Client: The target is a PqqD family protein from Thiotrichaceae: MVKPTTRSPLKKEDIVLRDIGDETVLYNPQTKAIHVLNKTSSMVWESCDGKHSLEMIEKKIRDKFEVSSAQDVKEDIIESLNKFSELGLINQ

The starting antibody Fv is: VH: QVQLVQSGAEVKETGESLNISCKVSGNFSSYNIPSWVRQMPGNGLEWMGRIISNLDLLNYRPSFQGHVTISADKSTSTAYLQWRSLKASDTAMYYCAREDSIELSPGWFLFFPAIWGQGTMVTVSS VL: EIVMTQSPLTLPVTPGAPASISCRSSQSFLILFGYSLLDWYLQKPGQSPQLLIYLASNRASGVPDRFSGSGSGTDFTLKISRVEAEDVGVYYCMQDLYNADFGQGTRLEIK

The two are predicted to dock like this:
């Protein structure tokens, strides 16, 4: 049972982001877990500042990669946000 | 076969510095997360802190922060526990432990202290 | 800091009998999907601690199947179905989150 992301997703305060070689990882000290991100989920994560709506995140990704297919990008963003919510990485 | 080999027993005086080591021997995983655990004479186990070497992240139990320094040298696969100024209450057995990992789902890793060193006895006289 | 309370503190057991050790936390430390970062260790006389159980119920490699762990939230149990002489030592539970906390230990003795 996944609630829709609120208007503007916000990272939990103590999640640590690190780049290790070609990988981007999040460390969650509250769960002692490492989460490995792909390029799309990394950009989504950087936009979880409480100031970007889903539409704003989508525009940001489209501008960066010059992507014209609307449905695939939006679905990828929703999947990333759902994953972050399920993993307790963003505020509800 | 992975083993953790710690440096030998130490007899020191109050106010002296000390550096004890814990070396991984054998093949080890991509993540190296040494932890240090103290056991005072006749007492139980007390977690002191860990370093996540790949991420350069340190966690200390607050009571030890500022009193000890945890570090690691990736090139020699060695973790360190250091005091600048020993106290008599530092008399204890010190264990290092290496965390292993499990991938619960793609990209999601948890860690747990799986392999322990033999311990380093530190005796501090006043 | 989470206080981990073990009971009993001393557990005399007849060889071949079952044993049960309780570990309770001062607060829940559940993470996602119902996991608890709760480990069990055995420290045999004169030895380093050795891991028995991780994630509340998973046996570590090489640990006999007579050892089992259960529980979630705040209430955890380690069971030994048939105690053997080699099981003598001090058993510790530990919550394994960002400031790991050990229980005070349970000394298992053969009577």
């Amino acid at each position: 049972m996944v609630k829709p992301t609120t208007r503007s997703p916000l990272k939990k305060e103590d999640i640590v982001l690190r780049d290790i070689g070609d990988e981007t990882v999040l460390y969650n000290p509250q769960t002692k877990a490492i989460h490995v991100l792909n390029k799309t989920s990394s950009m989504v994560w950087e936009s979880c500042d409480g100031k970007h709506s889903l539409e704003m995140i989508e525009k940001k990704i489209r501008d960066k990669f010059e992507v014209s297919s609307a449905q695939d990008v939006k679905e990828d963003i929703i999947e990333s946000l759902n994953k972050f919510s399920e993993l307790g990485l963003i505020n509800q | 076969q992975v083993q953790l080999v710690q440096s030998g027993a130490e007899v020191k005086e109050t106010g002296e510095s000390l550096n004890i080591s814990c070396k991984v021997s054998g093949n080890f995983s991509s993540y190296n997360i040494p932890s240090w655990v103290r056991q005072m004479p006749g007492n139980g186990l007390e977690w002191m802190g860990r370093i996540i070497s790949n991420l350069d992240l340190l966690n200390y139990r607050p009571s030890f922060q500022g009193h000890v320094t945890i570090s690691a040298d990736k090139s020699t696969s060695t973790a360190y526990l250091q005091w600048r100024s020993l106290k008599a209450s530092d008399t204890a057995m010190y264990y290092c432990a290496r965390e292993d990992s499990i991938e619960l789902s793609p990209g999601w890793f948890l860690f747990f202290p799986a392999i322990w060193g033999q311990g380093t006895m530190v005796t501090v006289s006043s | 800091e989470i206080v981990m309370t073990q009971s009993p503190l001393t557990l005399p057991v007849t060889p071949g009998a079952p044993a049960s050790i309780s570990c309770r936390s001062s607060q829940s430390f559940l993470i996602l999907f119902g996991y608890s970062l709760l480990d069990w260790y055995l420290q045999k006389p004169g030895q380093s601690p050795q891991l028995l159980i991780y994630l509340a119920s998973n046996r570590a490699s090489g640990v006999p199947d007579r050892f089992s762990g259960s529980g979630s939230g705040t209430d955890f149990t380690l069971k030994i179905s048939r105690v053997e002489a080699e099981d003598v030592g001090v058993y510790y539970c530990m919550q394994d989150l960002y400031n790991a906390d050990f229980g005070q230990g349970t000394r298992l003795e053969i009577k």

Consultant: All structures and outcomes here are computed predictions, untested by experiment.

Client: Numbering each chain sequentially, what does light-chain L97W do?

Consultant: It is expected to hurt. Leu97, in CDR-L3, packs against the target's loop residue Thr31. Tryptophan yields no reliable pose, so its contacts are unknown, but the ring may be too bulky here.

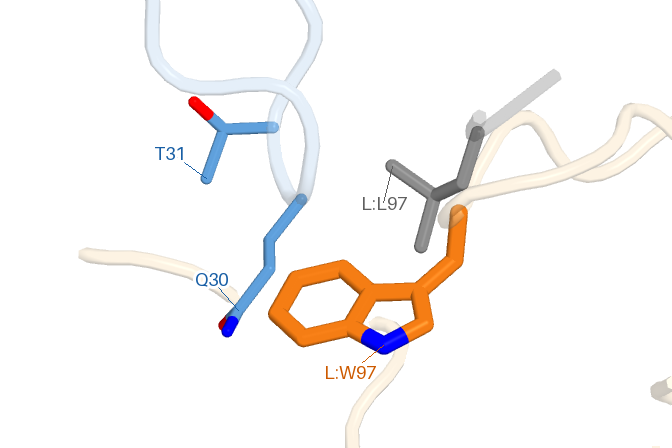
Light-chain L97W near target Gln30 and Thr31, with the old side chain gray, the new one orange and the target blue. The close-ups each come from a single predicted structure, whose polar contacts are dashed; only those that persist from model to model count as bonds in the text.

Client: And light-chain L97N?

Consultant: Predicted affinity hardly moves. Asparagine gives up the Thr31 packing and only grazes the target's Gln30 and Lys32, suggesting that size matters more here than hydrophobic contact. Leu97 stays.

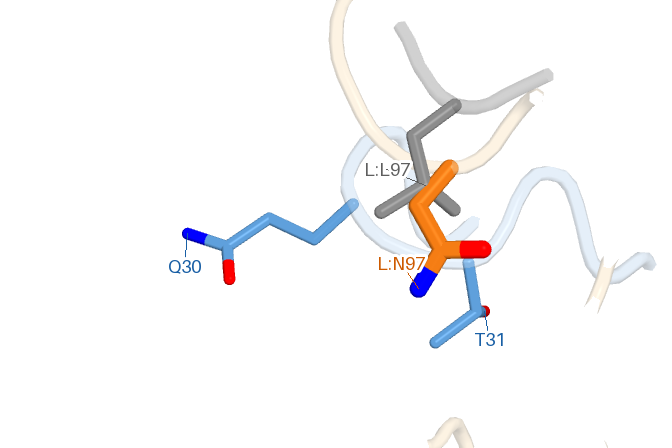
Light-chain L97N near target Gln30 and Thr31.

Client: What about heavy-chain R50Y with G107M?

Consultant: The pair is strongly disfavored by the calculation. Arg50, in CDR-H2, sits near the target's like-charged Lys32, while Gly107, in CDR-H3, hydrogen-bonds backbone to backbone with the target's Val36. The variant cannot be placed with confidence, and neither replacement can be blamed individually.

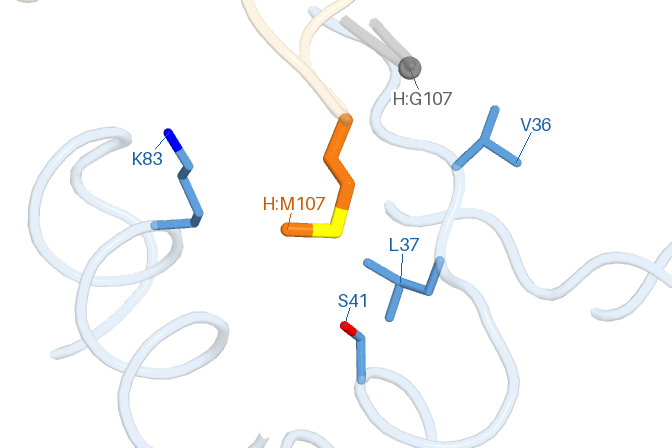
Heavy-chain G107M near target Val36, Leu37, Ser41 and Lys83.

Client: How does heavy-chain L55Q fare?

Consultant: Predicted affinity falls sharply. Leu55, in CDR-H2, makes a backbone hydrogen bond to the target's Arg18 and rests against Arg18, Ile20 and Tyr27. Glutamine leaves no dependable pose, perhaps because a polar amide suits this largely hydrophobic strand surface poorly.

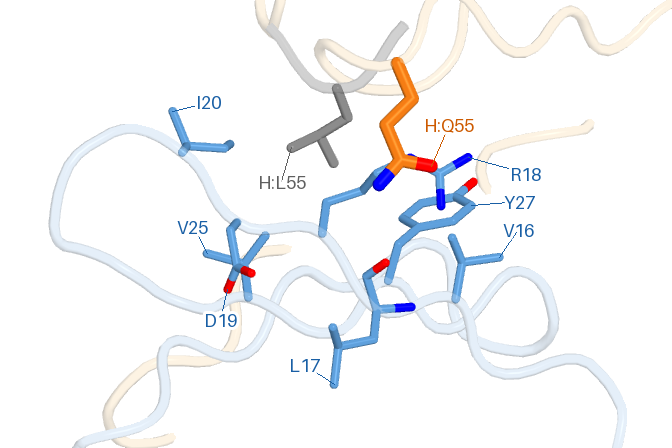
Heavy-chain L55Q, laid onto the earlier pose, near target Arg18, Ile20, Val25 and Tyr27.

Client: And heavy-chain L57G, in the same loop?

Consultant: That is far less likely to bind, by the model. Leu57 covers the target's Val16 and Tyr27, and with glycine the pose becomes uncertain. Removing the side chain probably uncovers that patch and loosens the loop.

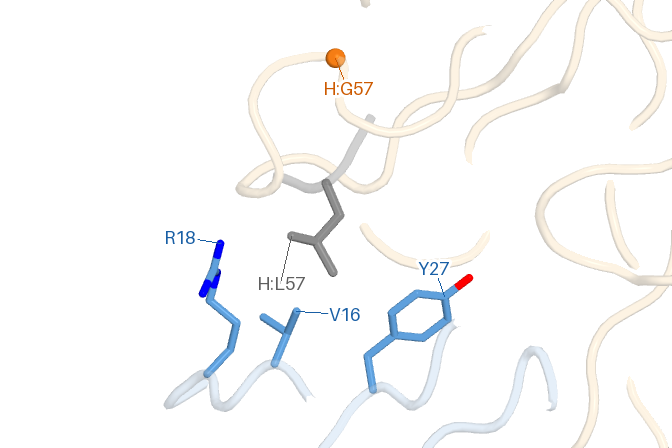
Heavy-chain L57G, laid onto the earlier pose, near target Val16, Arg18 and Tyr27.

Client: What comes of heavy-chain S30K?

Consultant: It is predicted to improve binding. Ser30, in CDR-H1, has no lasting contact with the target, whereas the longer, positive lysine reaches the target's Glu23 and forms a salt bridge. That likely explains the gain, and this becomes the running best.

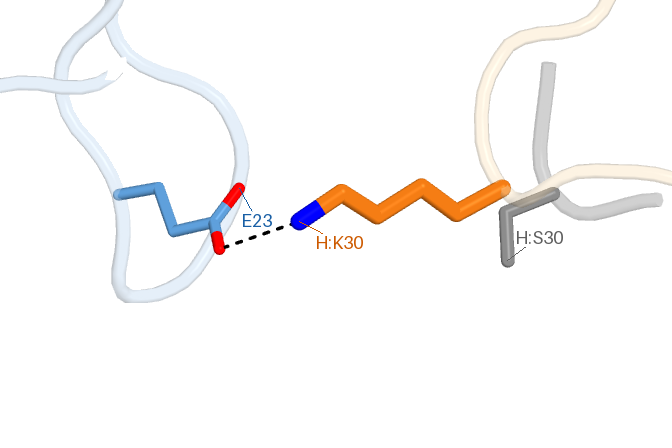
Heavy-chain S30K near target Glu23.

Client: What does light-chain D96S do on that background?

Consultant: Predicted affinity falls. Asp96, in CDR-L3, packs and forms a salt bridge with the target's Lys32; serine makes no stable contact. Heavy-chain Glu99 also loses its salt bridge to Lys32, Phe111 its backbone hydrogen bond there, and Tyr31 its contact with target Ile20. New packing by heavy-chain Ile52, Leu57 and Trp108 does not compensate. Asp96 seems to organize the network around Lys32, and it stays.

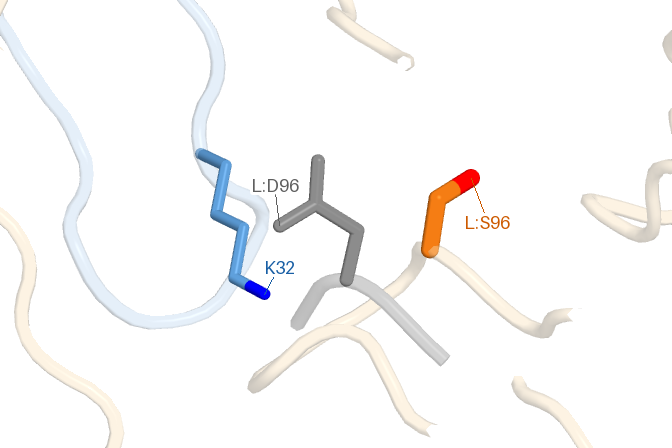
Light-chain D96S near target Lys32.

Client: And heavy-chain Y31E?

Consultant: It is expected to hurt badly. Tyr31, in CDR-H1, lies against the target's Ile20 and Ile34, and glutamate gives no trustworthy pose. Trading an aromatic ring for a charge beside these hydrophobic residues is plausibly costly.

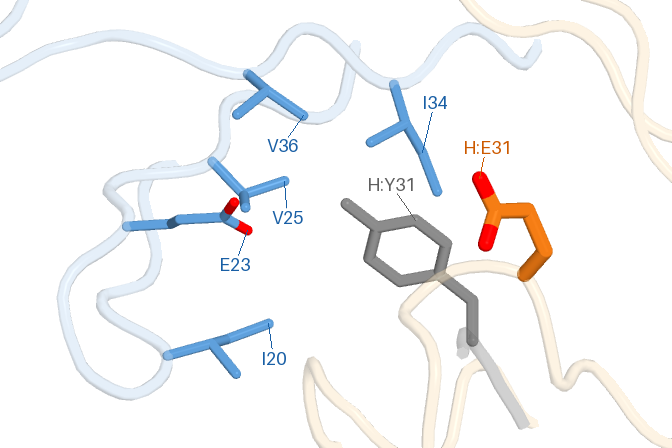
Heavy-chain Y31E near target Ile20, Glu23, Val25, Ile34 and Val36.

Client: Suppose heavy-chain L57I comes with light-chain F33Y?

Consultant: The calculation favors the pair, and both enter the running best. Ile57 covers the target's Val16 and Tyr27, as leucine does. In CDR-L1, Phe33 brushes the target's helix at Glu86 and Leu87, and Tyr33 brushes only Glu86. These contacts don't explain the gain, and neither replacement can take the credit alone.

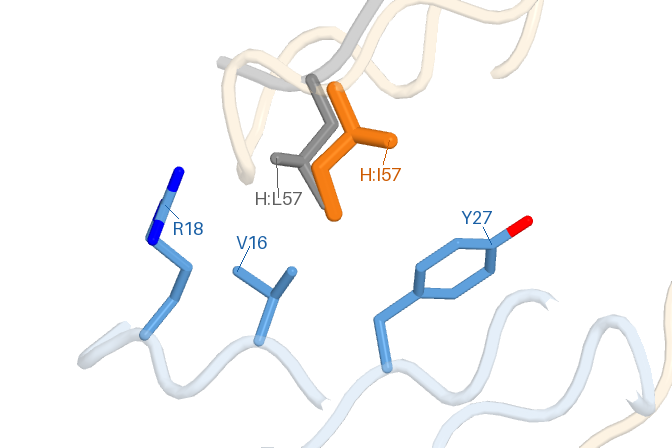
Heavy-chain L57I near target Val16, Arg18 and Tyr27.

Client: How about light-chain L32F?

Consultant: This is predicted to impair binding. Leu32, in CDR-L1, packs against the target's Glu86 and Leu87. Phenylalanine keeps Leu87 but exchanges Glu86 for Thr31 and Gly88. The rigid ring may fit the end of the helix less well, so leucine remains.

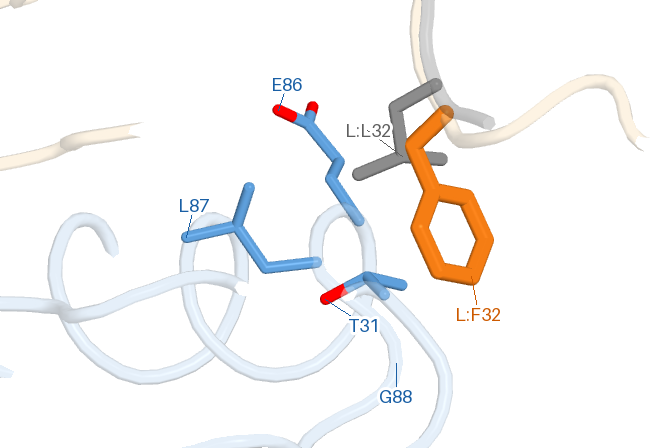
Light-chain L32F near target Thr31, Glu86, Leu87 and Gly88.

Client: What happens with heavy-chain L55W?

Consultant: Predicted affinity drops steeply. Tryptophan keeps leucine's backbone hydrogen bond to the target's Arg18 and its packing on Arg18, Ile20 and Ile34, but meets Val25 instead of Tyr27. Light-chain Leu37 also loses touch with target Lys32. Given the glutamine round, this site appears to need both hydrophobic character and moderate size.

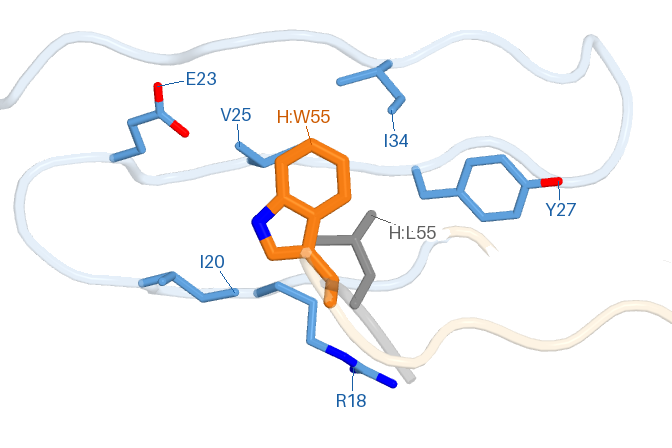
Heavy-chain L55W near target Arg18, Ile20, Val25, Tyr27 and Ile34.

Client: And heavy-chain W108T?

Consultant: It is expected to help. Trp108, in CDR-H3, leans on the target's His35 and Leu87. Threonine gives up Leu87 but still packs on His35 and adds a hydrogen bond to it. A compact polar side chain may suit that strand better, and Thr108 joins the running best.

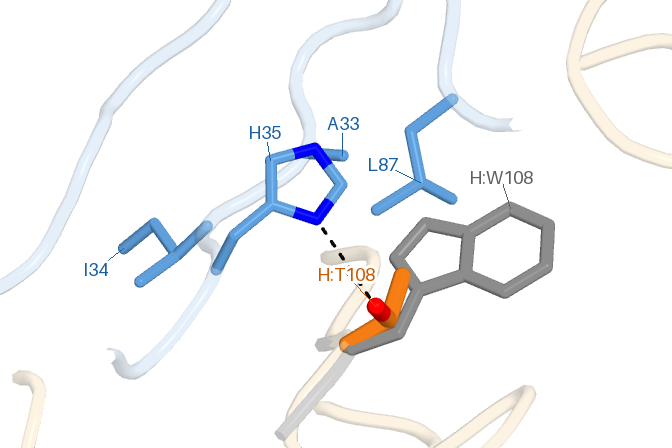
Heavy-chain W108T near target Ala33, Ile34, His35 and Leu87.

Client: What about heavy-chain N54L together with T108N?

Consultant: The combination is less likely to bind, by the model. In CDR-H2, Leu54 packs on the target's Ile20, which Asn54 only skims. Asn108 keeps the hydrogen bond to target His35 but shifts its packing from there to Leu87. Heavy-chain Phe109 loses target Val36, and light-chain Leu32 loses target Thr31. Those losses may outweigh the new packing, though either replacement could be responsible. Neither is kept.

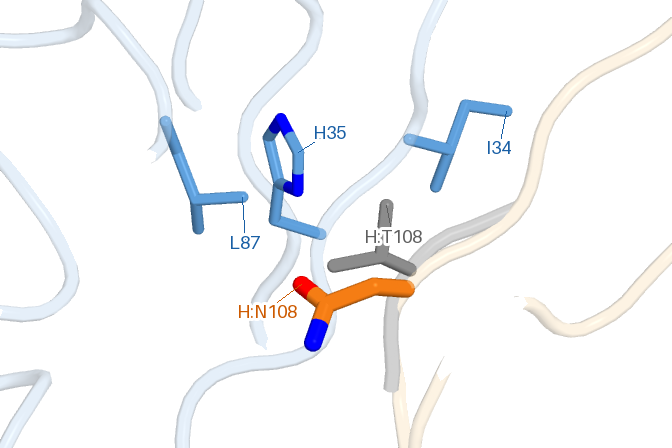
Heavy-chain T108N near target Ile34, His35 and Leu87.

Client: How do heavy-chain R50D and G107L do together?

Consultant: They are predicted to impair binding severely. Asp50 turns a like-charge encounter with the target's Lys32 into a salt bridge, and Leu107 keeps the backbone bond to target Val36 while adding packing there. However, light-chain Leu32 and Leu37 lose target Thr31 and Lys32, respectively. Attractive local contacts may come at the expense of overall fit. Both rounds that replace Arg50 and Gly107 fare poorly, but neither separates them.

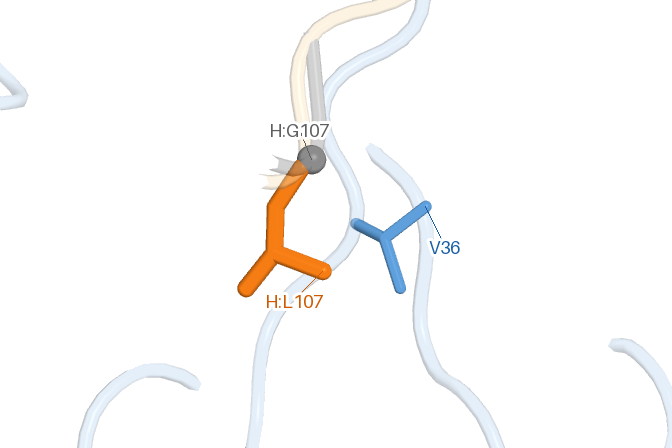
Heavy-chain G107L near target Val36.

Client: And heavy-chain K30E with F111W?

Consultant: The calculation disfavors them. Glu30 swaps the salt bridge to the target's Glu23 for a like-charge approach. Trp111, in CDR-H3, preserves phenylalanine's backbone hydrogen bond to target Lys32 and its packing on Ile34. The charge reversal is the likelier cause, given the S30K round, though tryptophan may contribute.

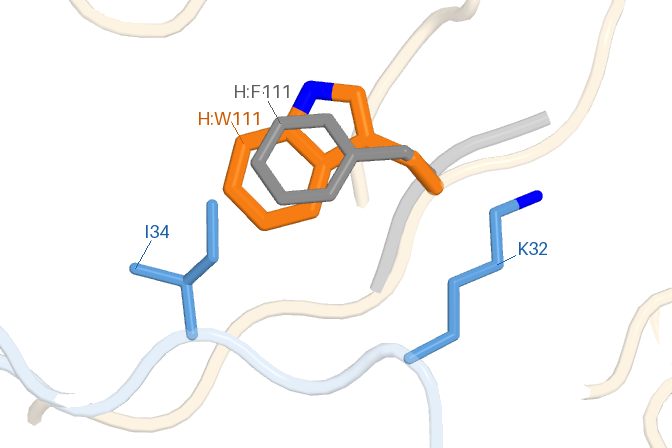
Heavy-chain F111W near target Lys32 and Ile34.

Client: What of light-chain I31N with L37W?

Consultant: Predicted affinity falls. In CDR-L1, Ile31 rests on the target's Thr31 and Leu37 on its Lys32, and neither new residue holds a contact. Light-chain Tyr33 gains packing on target Leu87, apparently too little to compensate. The cost cannot be divided between the replacements, and neither is kept.

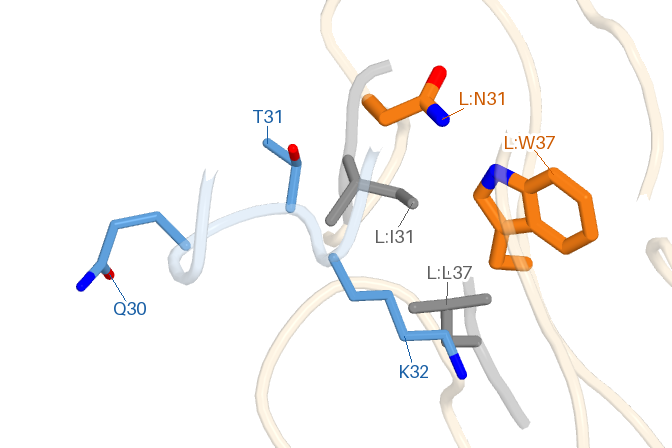
Light-chain I31N and L37W near target Gln30, Thr31 and Lys32.

Client: Which design is best overall?

Consultant: The one carrying heavy-chain S30K, L57I and W108T with light-chain F33Y. Its modelled interface is confident, and its predicted affinity is far above the start's.

Its sequence is: VH: QVQLVQSGAEVKETGESLNISCKVSGNFSKYNIPSWVRQMPGNGLEWMGRIISNLDILNYRPSFQGHVTISADKSTSTAYLQWRSLKASDTAMYYCAREDSIELSPGTFLFFPAIWGQGTMVTVSS VL: EIVMTQSPLTLPVTPGAPASISCRSSQSFLILYGYSLLDWYLQKPGQSPQLLIYLASNRASGVPDRFSGSGSGTDFTLKISRVEAEDVGVYYCMQDLYNADFGQGTRLEIK

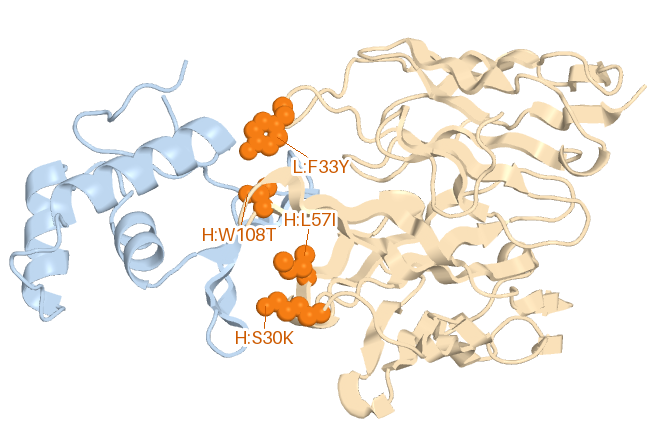
The final complex, with the target pale blue, the binder pale orange and side chains that differ from the start as orange spheres.

Client: So what does this target want from a binder?

Consultant: The predictions favor hydrogen bonds from the backbone of heavy-chain Gly107, Phe109 and Phe111 to the target strand running from Lys32 to Val36, with a small polar Thr108 against His35. The neighboring hydrophobic surface, including target Val16, Ile20, Tyr27 and Ile34, suits an aromatic heavy-chain Tyr31 and medium aliphatic side chains at heavy-chain 55 and 57.

They also favor complementary charges: heavy-chain Lys30 for target Glu23, and light-chain Asp96 with heavy-chain Glu99 for target Lys32. Light-chain Ile31, Leu32 and Leu37 supply aliphatic packing around target Thr31, Lys32 and Leu87, while light-chain 97 tolerates leucine or asparagine.

The predictions argue against bulky rings at heavy-chain 55 or light-chain 32 and 97, glutamine at heavy-chain 55, glutamate at heavy-chain 31, glycine at heavy-chain 57, and losing light-chain Asp96. They also discourage replacing heavy-chain Arg50 and Gly107 together, even when the new contacts look appealing.